# Side-chain chemistry at a nanobody interface with a Desulfobulbus HPr protein

A site that mixes charged residues with exposed nonpolar surface poses a chemical problem: a binder must cover the nonpolar parts while compensating the polar groups for any water it displaces. The target here, an HPr-family phosphocarrier from Desulfobulbus, presented such a surface across its N-terminus, its β-sheet and an adjacent helix. The binder was a 124-residue nanobody. All structures and binding effects described below came from computation, and none was measured.

Target sequence: MKTCACDLVVGNRRGVHSRVATRLAGIAAEFGVVLSISRADETVDCSSILDVLALALVEGTNLTLRADGDRAEGALQAALVLLTSQDDS

Starting nanobody: QVQLQESGGGLVQPGGSLRLSCAASGRTFSDYAMGWFRQAPGKGREFVASISANGGFTDYTDSVKGRFTISRDNAKNTMYLQMNNLKPEDTATYYCARGRRWYVSSDESSYDHWGQGTQVTVSS

Residues were numbered sequentially along each chain, without an antibody numbering scheme. Each variant was made from, and compared with, the best design up to that point, called the template. All substitutions were in the binder.

## The helix contact and the edge of CDR2

In the Y103W variant, predicted engagement of the target waned sharply. Binder Y103, in CDR3, had rested against target C4, E73 and L76 and hydrogen-bonded to E73. Tryptophan is larger and lacks the hydroxyl, which may have mattered in these surroundings, but the variant could not be placed reliably on the target.

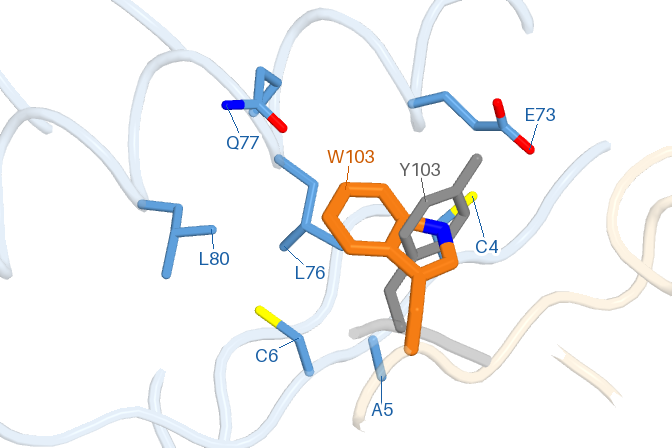
Y103W near target C4, A5, C6, E73, L76, Q77 and L80, with the old side chain in gray, the new one in orange and target residues in blue. These views use one predicted model apiece and draw its polar contacts as dashes; the description keeps to bonds found in a majority of the models.

In the S52N variant, the modelled interaction with the target was preserved. The CDR2 serine had no consistent partner, and the longer asparagine only grazed target D7, apparently too little to matter. The template kept serine.

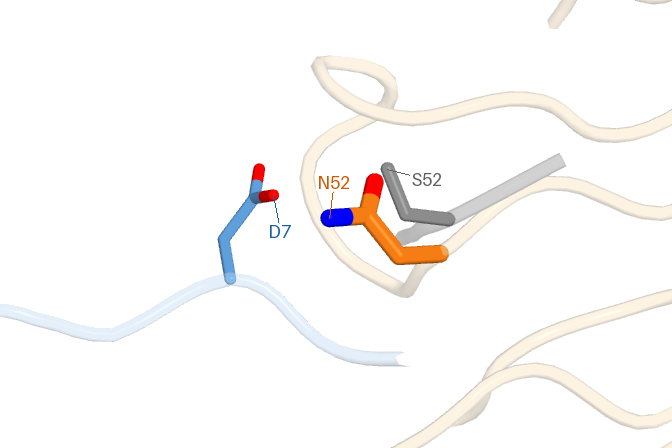
S52N beside target D7.

For Y103Q, the predicted binding outlook was strongly negative, and no dependable binding geometry emerged. Glutamine can donate a hydrogen bond but offers no ring to lay against target C4 and L76, suggesting that polarity alone was insufficient here.

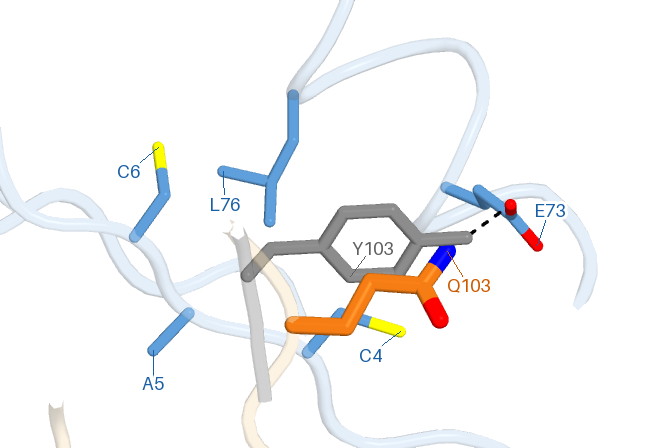
Y103Q with target C4, A5, C6, E73 and L76.

## The N-terminus and the sheet

In the D107N variant, computed recognition of the target was poorer. Binder D107, in CDR3, had lain against target K2 and formed a salt bridge with it, whereas the variant's placement was uncertain. Since asparagine keeps roughly the shape of aspartate, the missing charge was the likely cause.

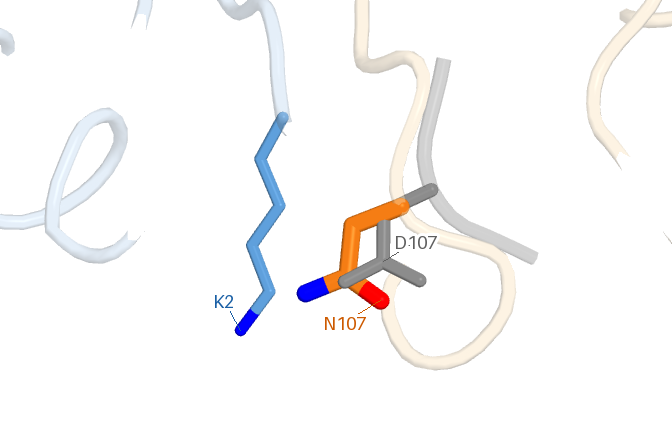
D107N beside target K2.

With S106H and D107Q together, predicted engagement fell steeply. Binder S106 had paired backbone to backbone with target T3 and made a further hydrogen bond to that residue's main chain. The variant, which had no reliable docked structure, put a bulky ring there and also removed the charge facing K2, so the loss could not be apportioned.

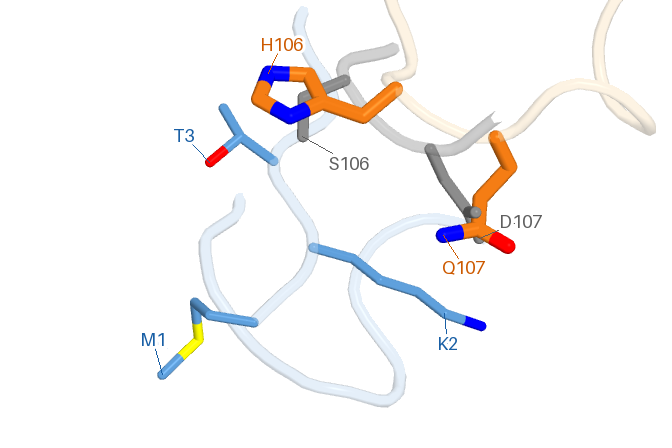
S106H and D107Q with target M1, K2 and T3.

In the D59L variant, the modelled interaction was greatly strengthened. The CDR2 aspartate had formed a salt bridge with target R66, while leucine instead packed against target T3. An exposed ion pair often yields little once the cost of shedding water is paid, and covering the threonine's methyl group was plausibly worth more. This variant became the template.

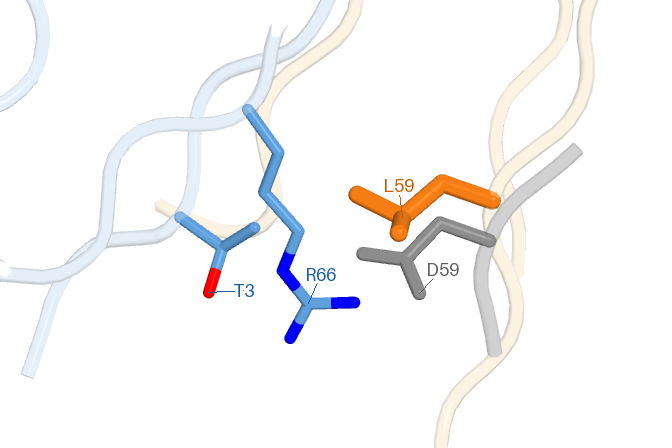
D59L with target T3 and R66.

The predicted outlook for L59M with D107T was markedly negative. Methionine still lay on target T3, and threonine still lay on target K2, but the salt bridge was gone. That loss agreed with the D107N result, although the more flexible methionine could also have contributed.

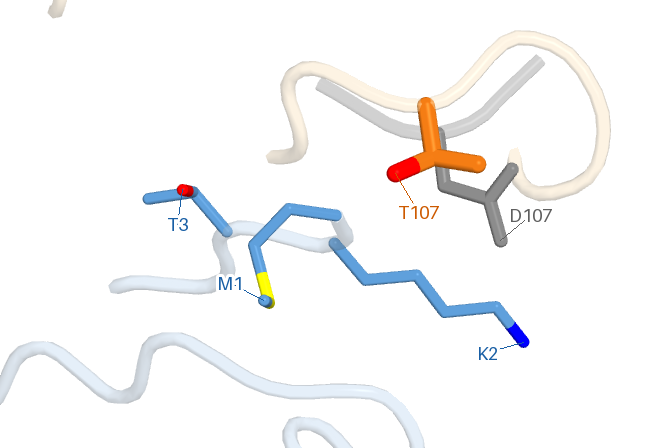
D107T with target M1, K2 and T3.

In the variant combining V104F and D107A, computed recognition was much poorer, and the complex could not be modelled with confidence. Binder V104 had packed on target A5 and hydrogen-bonded to it through the backbone, in the manner of paired β-strands. Phenylalanine may have crowded that pairing, but alanine simultaneously removed the charge opposite K2.

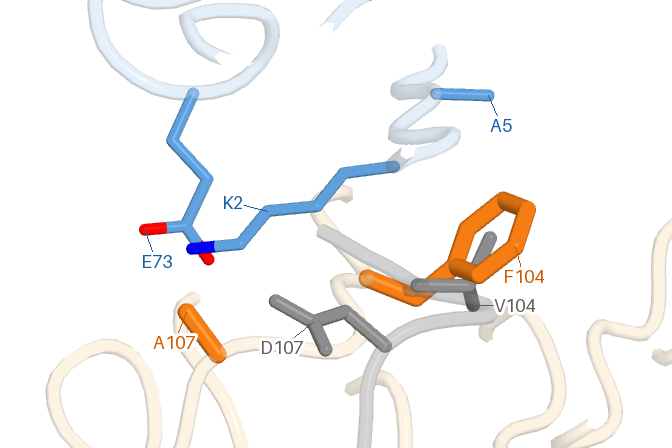
V104F and D107A with target K2, A5 and E73.

## The seam between strand and helix

Predicted engagement by the W102F variant intensified. Binder W102 had covered target C6, L76, Q77 and L80, whereas phenylalanine only brushed C6 and L80. Other binder residues gained contacts, however: F57 reached target C6, R100 formed a salt bridge with target E73, and Y103 hydrogen-bonded to target Q77. The smaller ring seemingly let its neighbours settle more closely, and W102F was carried forward.

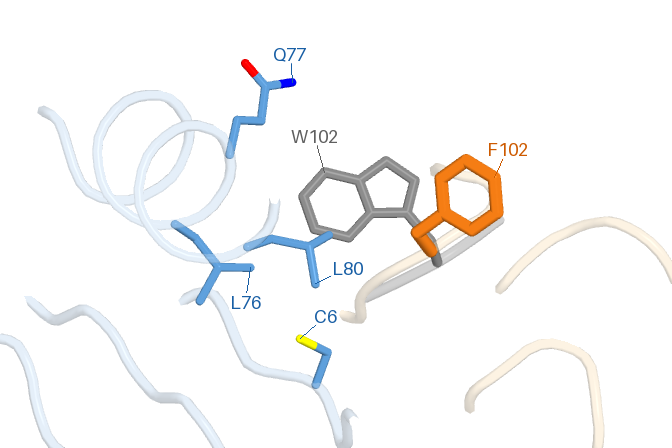
W102F with target C6, L76, Q77 and L80.

With R100H and S106V, the modelled interaction was severely weakened. Histidine, shorter and mostly neutral, lost the arginine's salt bridge to target E73. Valine kept the backbone pairing with target T3 and packed on K2 and T3, but lacked the serine's additional hydrogen bond. Binder L59 also left T3, and Y103 lost its bond to Q77, so the disturbance extended beyond the two substituted positions.

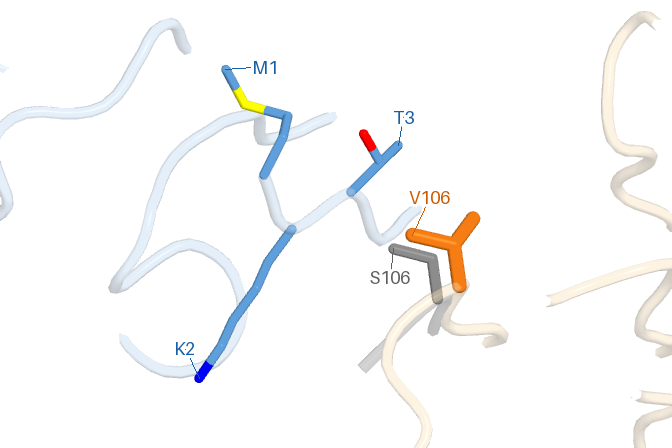
S106V with target M1, K2 and T3.

For Y103H, the predicted outlook was strongly negative. Tyrosine had packed against target C4, E73, L76 and Q77, hydrogen-bonding to E73 and Q77. Histidine lay only against target A5, and binder F57 lost its packing on target D7. The smaller, more polar ring evidently failed to span the gap from strand to helix.

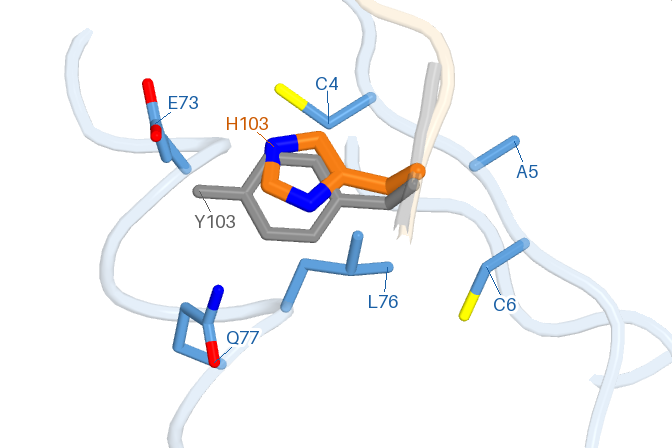
Y103H with target C4, A5, C6, E73, L76 and Q77.

In the variant carrying F57L and S110N, computed recognition was better. In CDR2, leucine retained the phenylalanine's packing on target A5, C6 and T64 while releasing D7. In CDR3, asparagine gave up the serine's hydrogen bond to target E73 and only skimmed C4 and E73, while binder Y103 gained packing on C6. A compact nonpolar residue clear of the acidic D7 may have suited the sheet, though neither substitution was tested alone. Both entered the template.

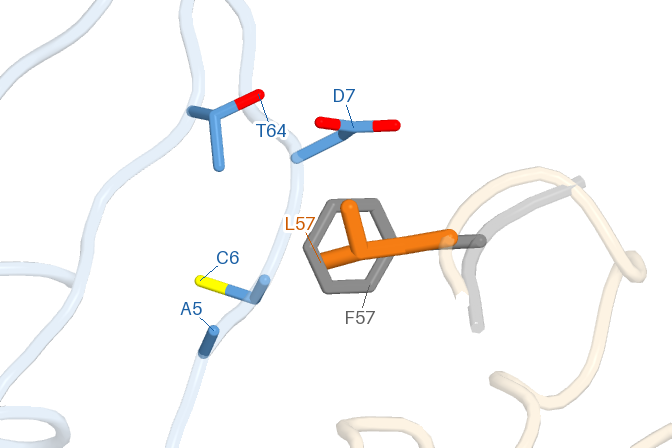
F57L with target A5, C6, D7 and T64.

## Around the acidic residues D7 and E73

With G56S and R101W, predicted engagement persisted essentially unchanged. In CDR2, serine hydrogen-bonded to target D7, which glycine had scarcely reached. In CDR3, tryptophan replaced the template's salt bridge between R101 and target E73 with a hydrogen bond. Either both changes were minor or they offset each other, and neither was retained.

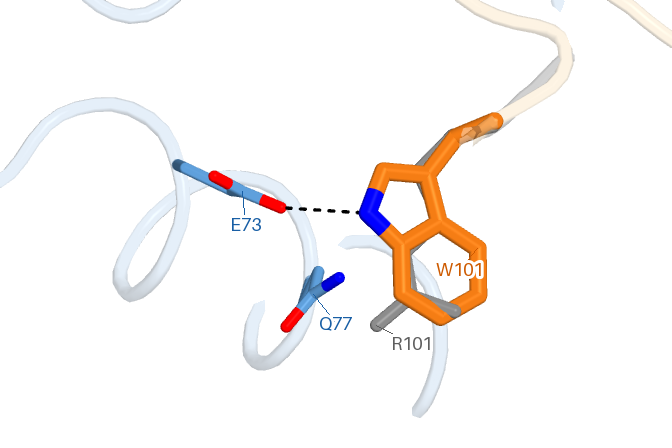
R101W with target E73 and Q77.

With G56S alone, the modelled interaction was again preserved, and the template stayed as it was. The hydrogen bond to target D7 reappeared without evident benefit, perhaps because it merely replaced one to water. By implication, R101W had also been close to neutral.

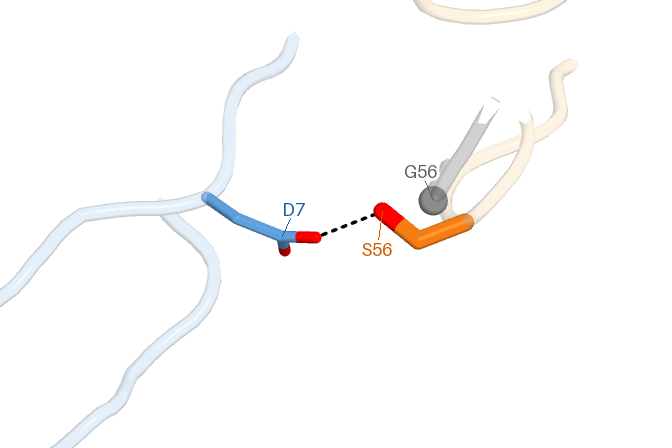
G56S beside target D7.

The predicted outlook for R101G with Y103R was sharply negative. Glycine lost contact with the target. Arginine at 103 kept the tyrosine's packing on target C4, C6 and L76 and its hydrogen bond to Q77, and formed a salt bridge with E73, though it no longer packed on E73 or Q77. These contacts did not readily explain so large a decline; a loop loosened by glycine and the loss of a rigid ring were both possible causes.

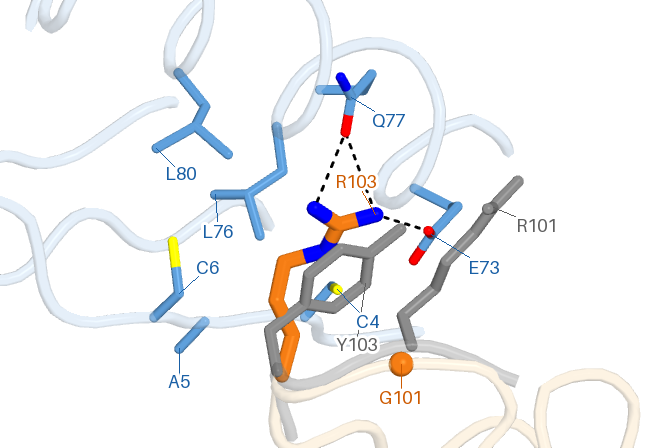
R101G and Y103R with target C4, A5, C6, E73, L76, Q77 and L80.

In the S105W variant, computed recognition was far poorer. The CDR3 serine had lightly touched target T3 and C4, whereas tryptophan lay against target E73. Binder S106 gained packing on T3, but Y103 lost its packing on C4 and E73 and its hydrogen bond to E73. The indole appeared to have displaced a more valuable neighbour.

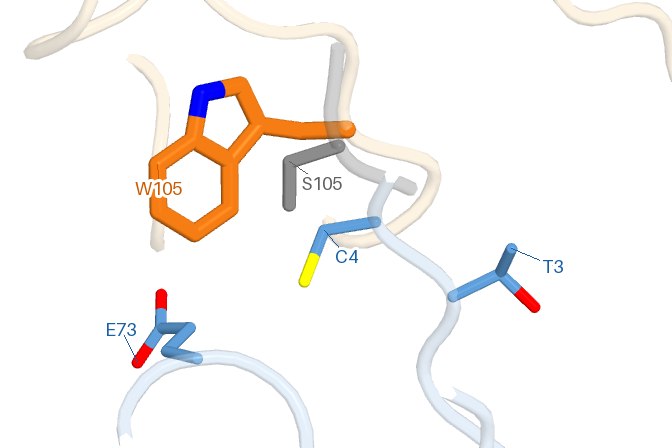
S105W with target T3, C4 and E73.

With Y103W and N110Y together, predicted engagement intensified. Tryptophan relinquished the tyrosine's hydrogen bonds and its packing on target C4 and E73, lying instead across C6, L76, Q77 and L80. Tyrosine at 110 packed on E73, which asparagine had only skimmed. Both substitutions were adopted.

Y103W had been strongly unfavorable in the starting design, where W102 occupied that same patch. The earlier W102F may have made room for the indole, and Y110 may have compensated at E73, but no variant separated these explanations.

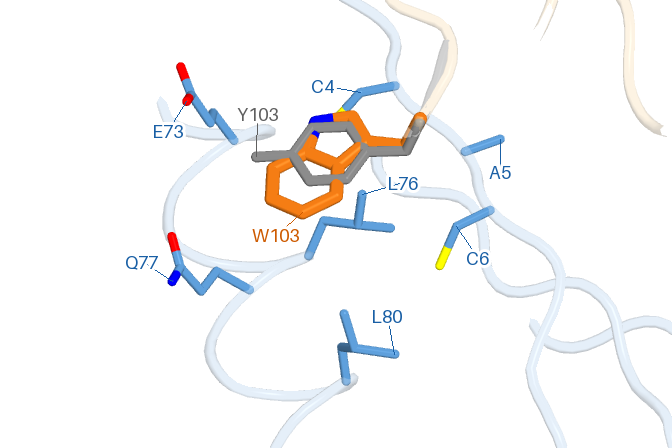
Y103W with target C4, A5, C6, E73, L76, Q77 and L80.

With L57W and V104A, the modelled interaction was greatly weakened. Tryptophan at 57 kept the packing on target A5 and T64 but lost C6. Alanine preserved the backbone hydrogen bond to A5 without the valine's side-chain packing. Binder W103 gained contact with target C4 and E73, yet this did not offset what was probably poorer coverage of the strand. The share of each substitution remained unresolved.

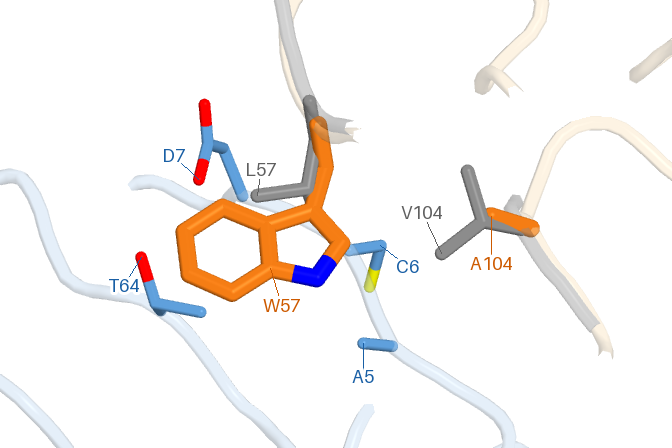
L57W and V104A with target A5, C6, D7 and T64.

## The interface as a whole

The best design overall was the template that incorporated Y103W and N110Y. Relative to the start it carried F57L, D59L, W102F, Y103W and S110Y. Its predicted binding was far better, and its interface was modelled with confidence.

Final nanobody: QVQLQESGGGLVQPGGSLRLSCAASGRTFSDYAMGWFRQAPGKGREFVASISANGGLTLYTDSVKGRFTISRDNAKNTMYLQMNNLKPEDTATYYCARGRRFWVSSDESYYDHWGQGTQVTVSS

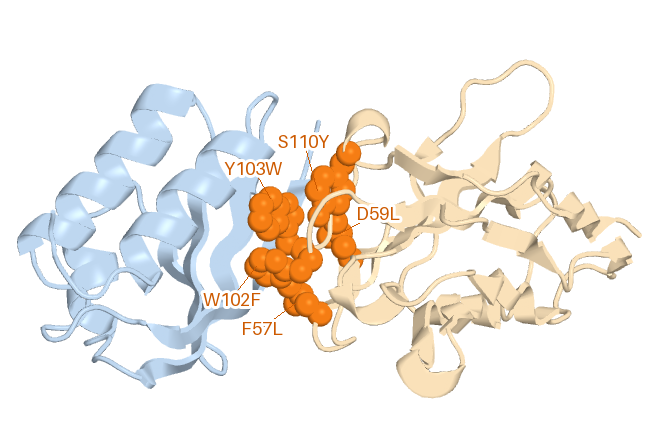
The final complex, with the target in pale blue, the binder in pale orange and side chains that differ from the start as orange spheres.

Along the target's first strand, the predictions favored backbone pairing from binder V104 to A5 and from S106 to T3, flanked by moderately sized nonpolar side chains: L57 over target A5, C6 and T64, and L59 on T3. At the seam with the helix they favored aromatic rings, F102 on target C6 and L80 and W103 across C6, L76, Q77 and L80, with the tryptophan acceptable only in suitable surroundings. Charge was best kept at binder D107, opposite target K2, and probably at R100, opposite E73, against which Y110 also packed.

The predictions argued against neutralizing position 107, placing glutamine or histidine at 103, or adding bulk at 105. Replacing V104 or S106 was also unfavorable, though tested only alongside other changes. Extra polar contact with target D7 brought no evident gain, and the salt bridge to R66 was better exchanged for nonpolar packing.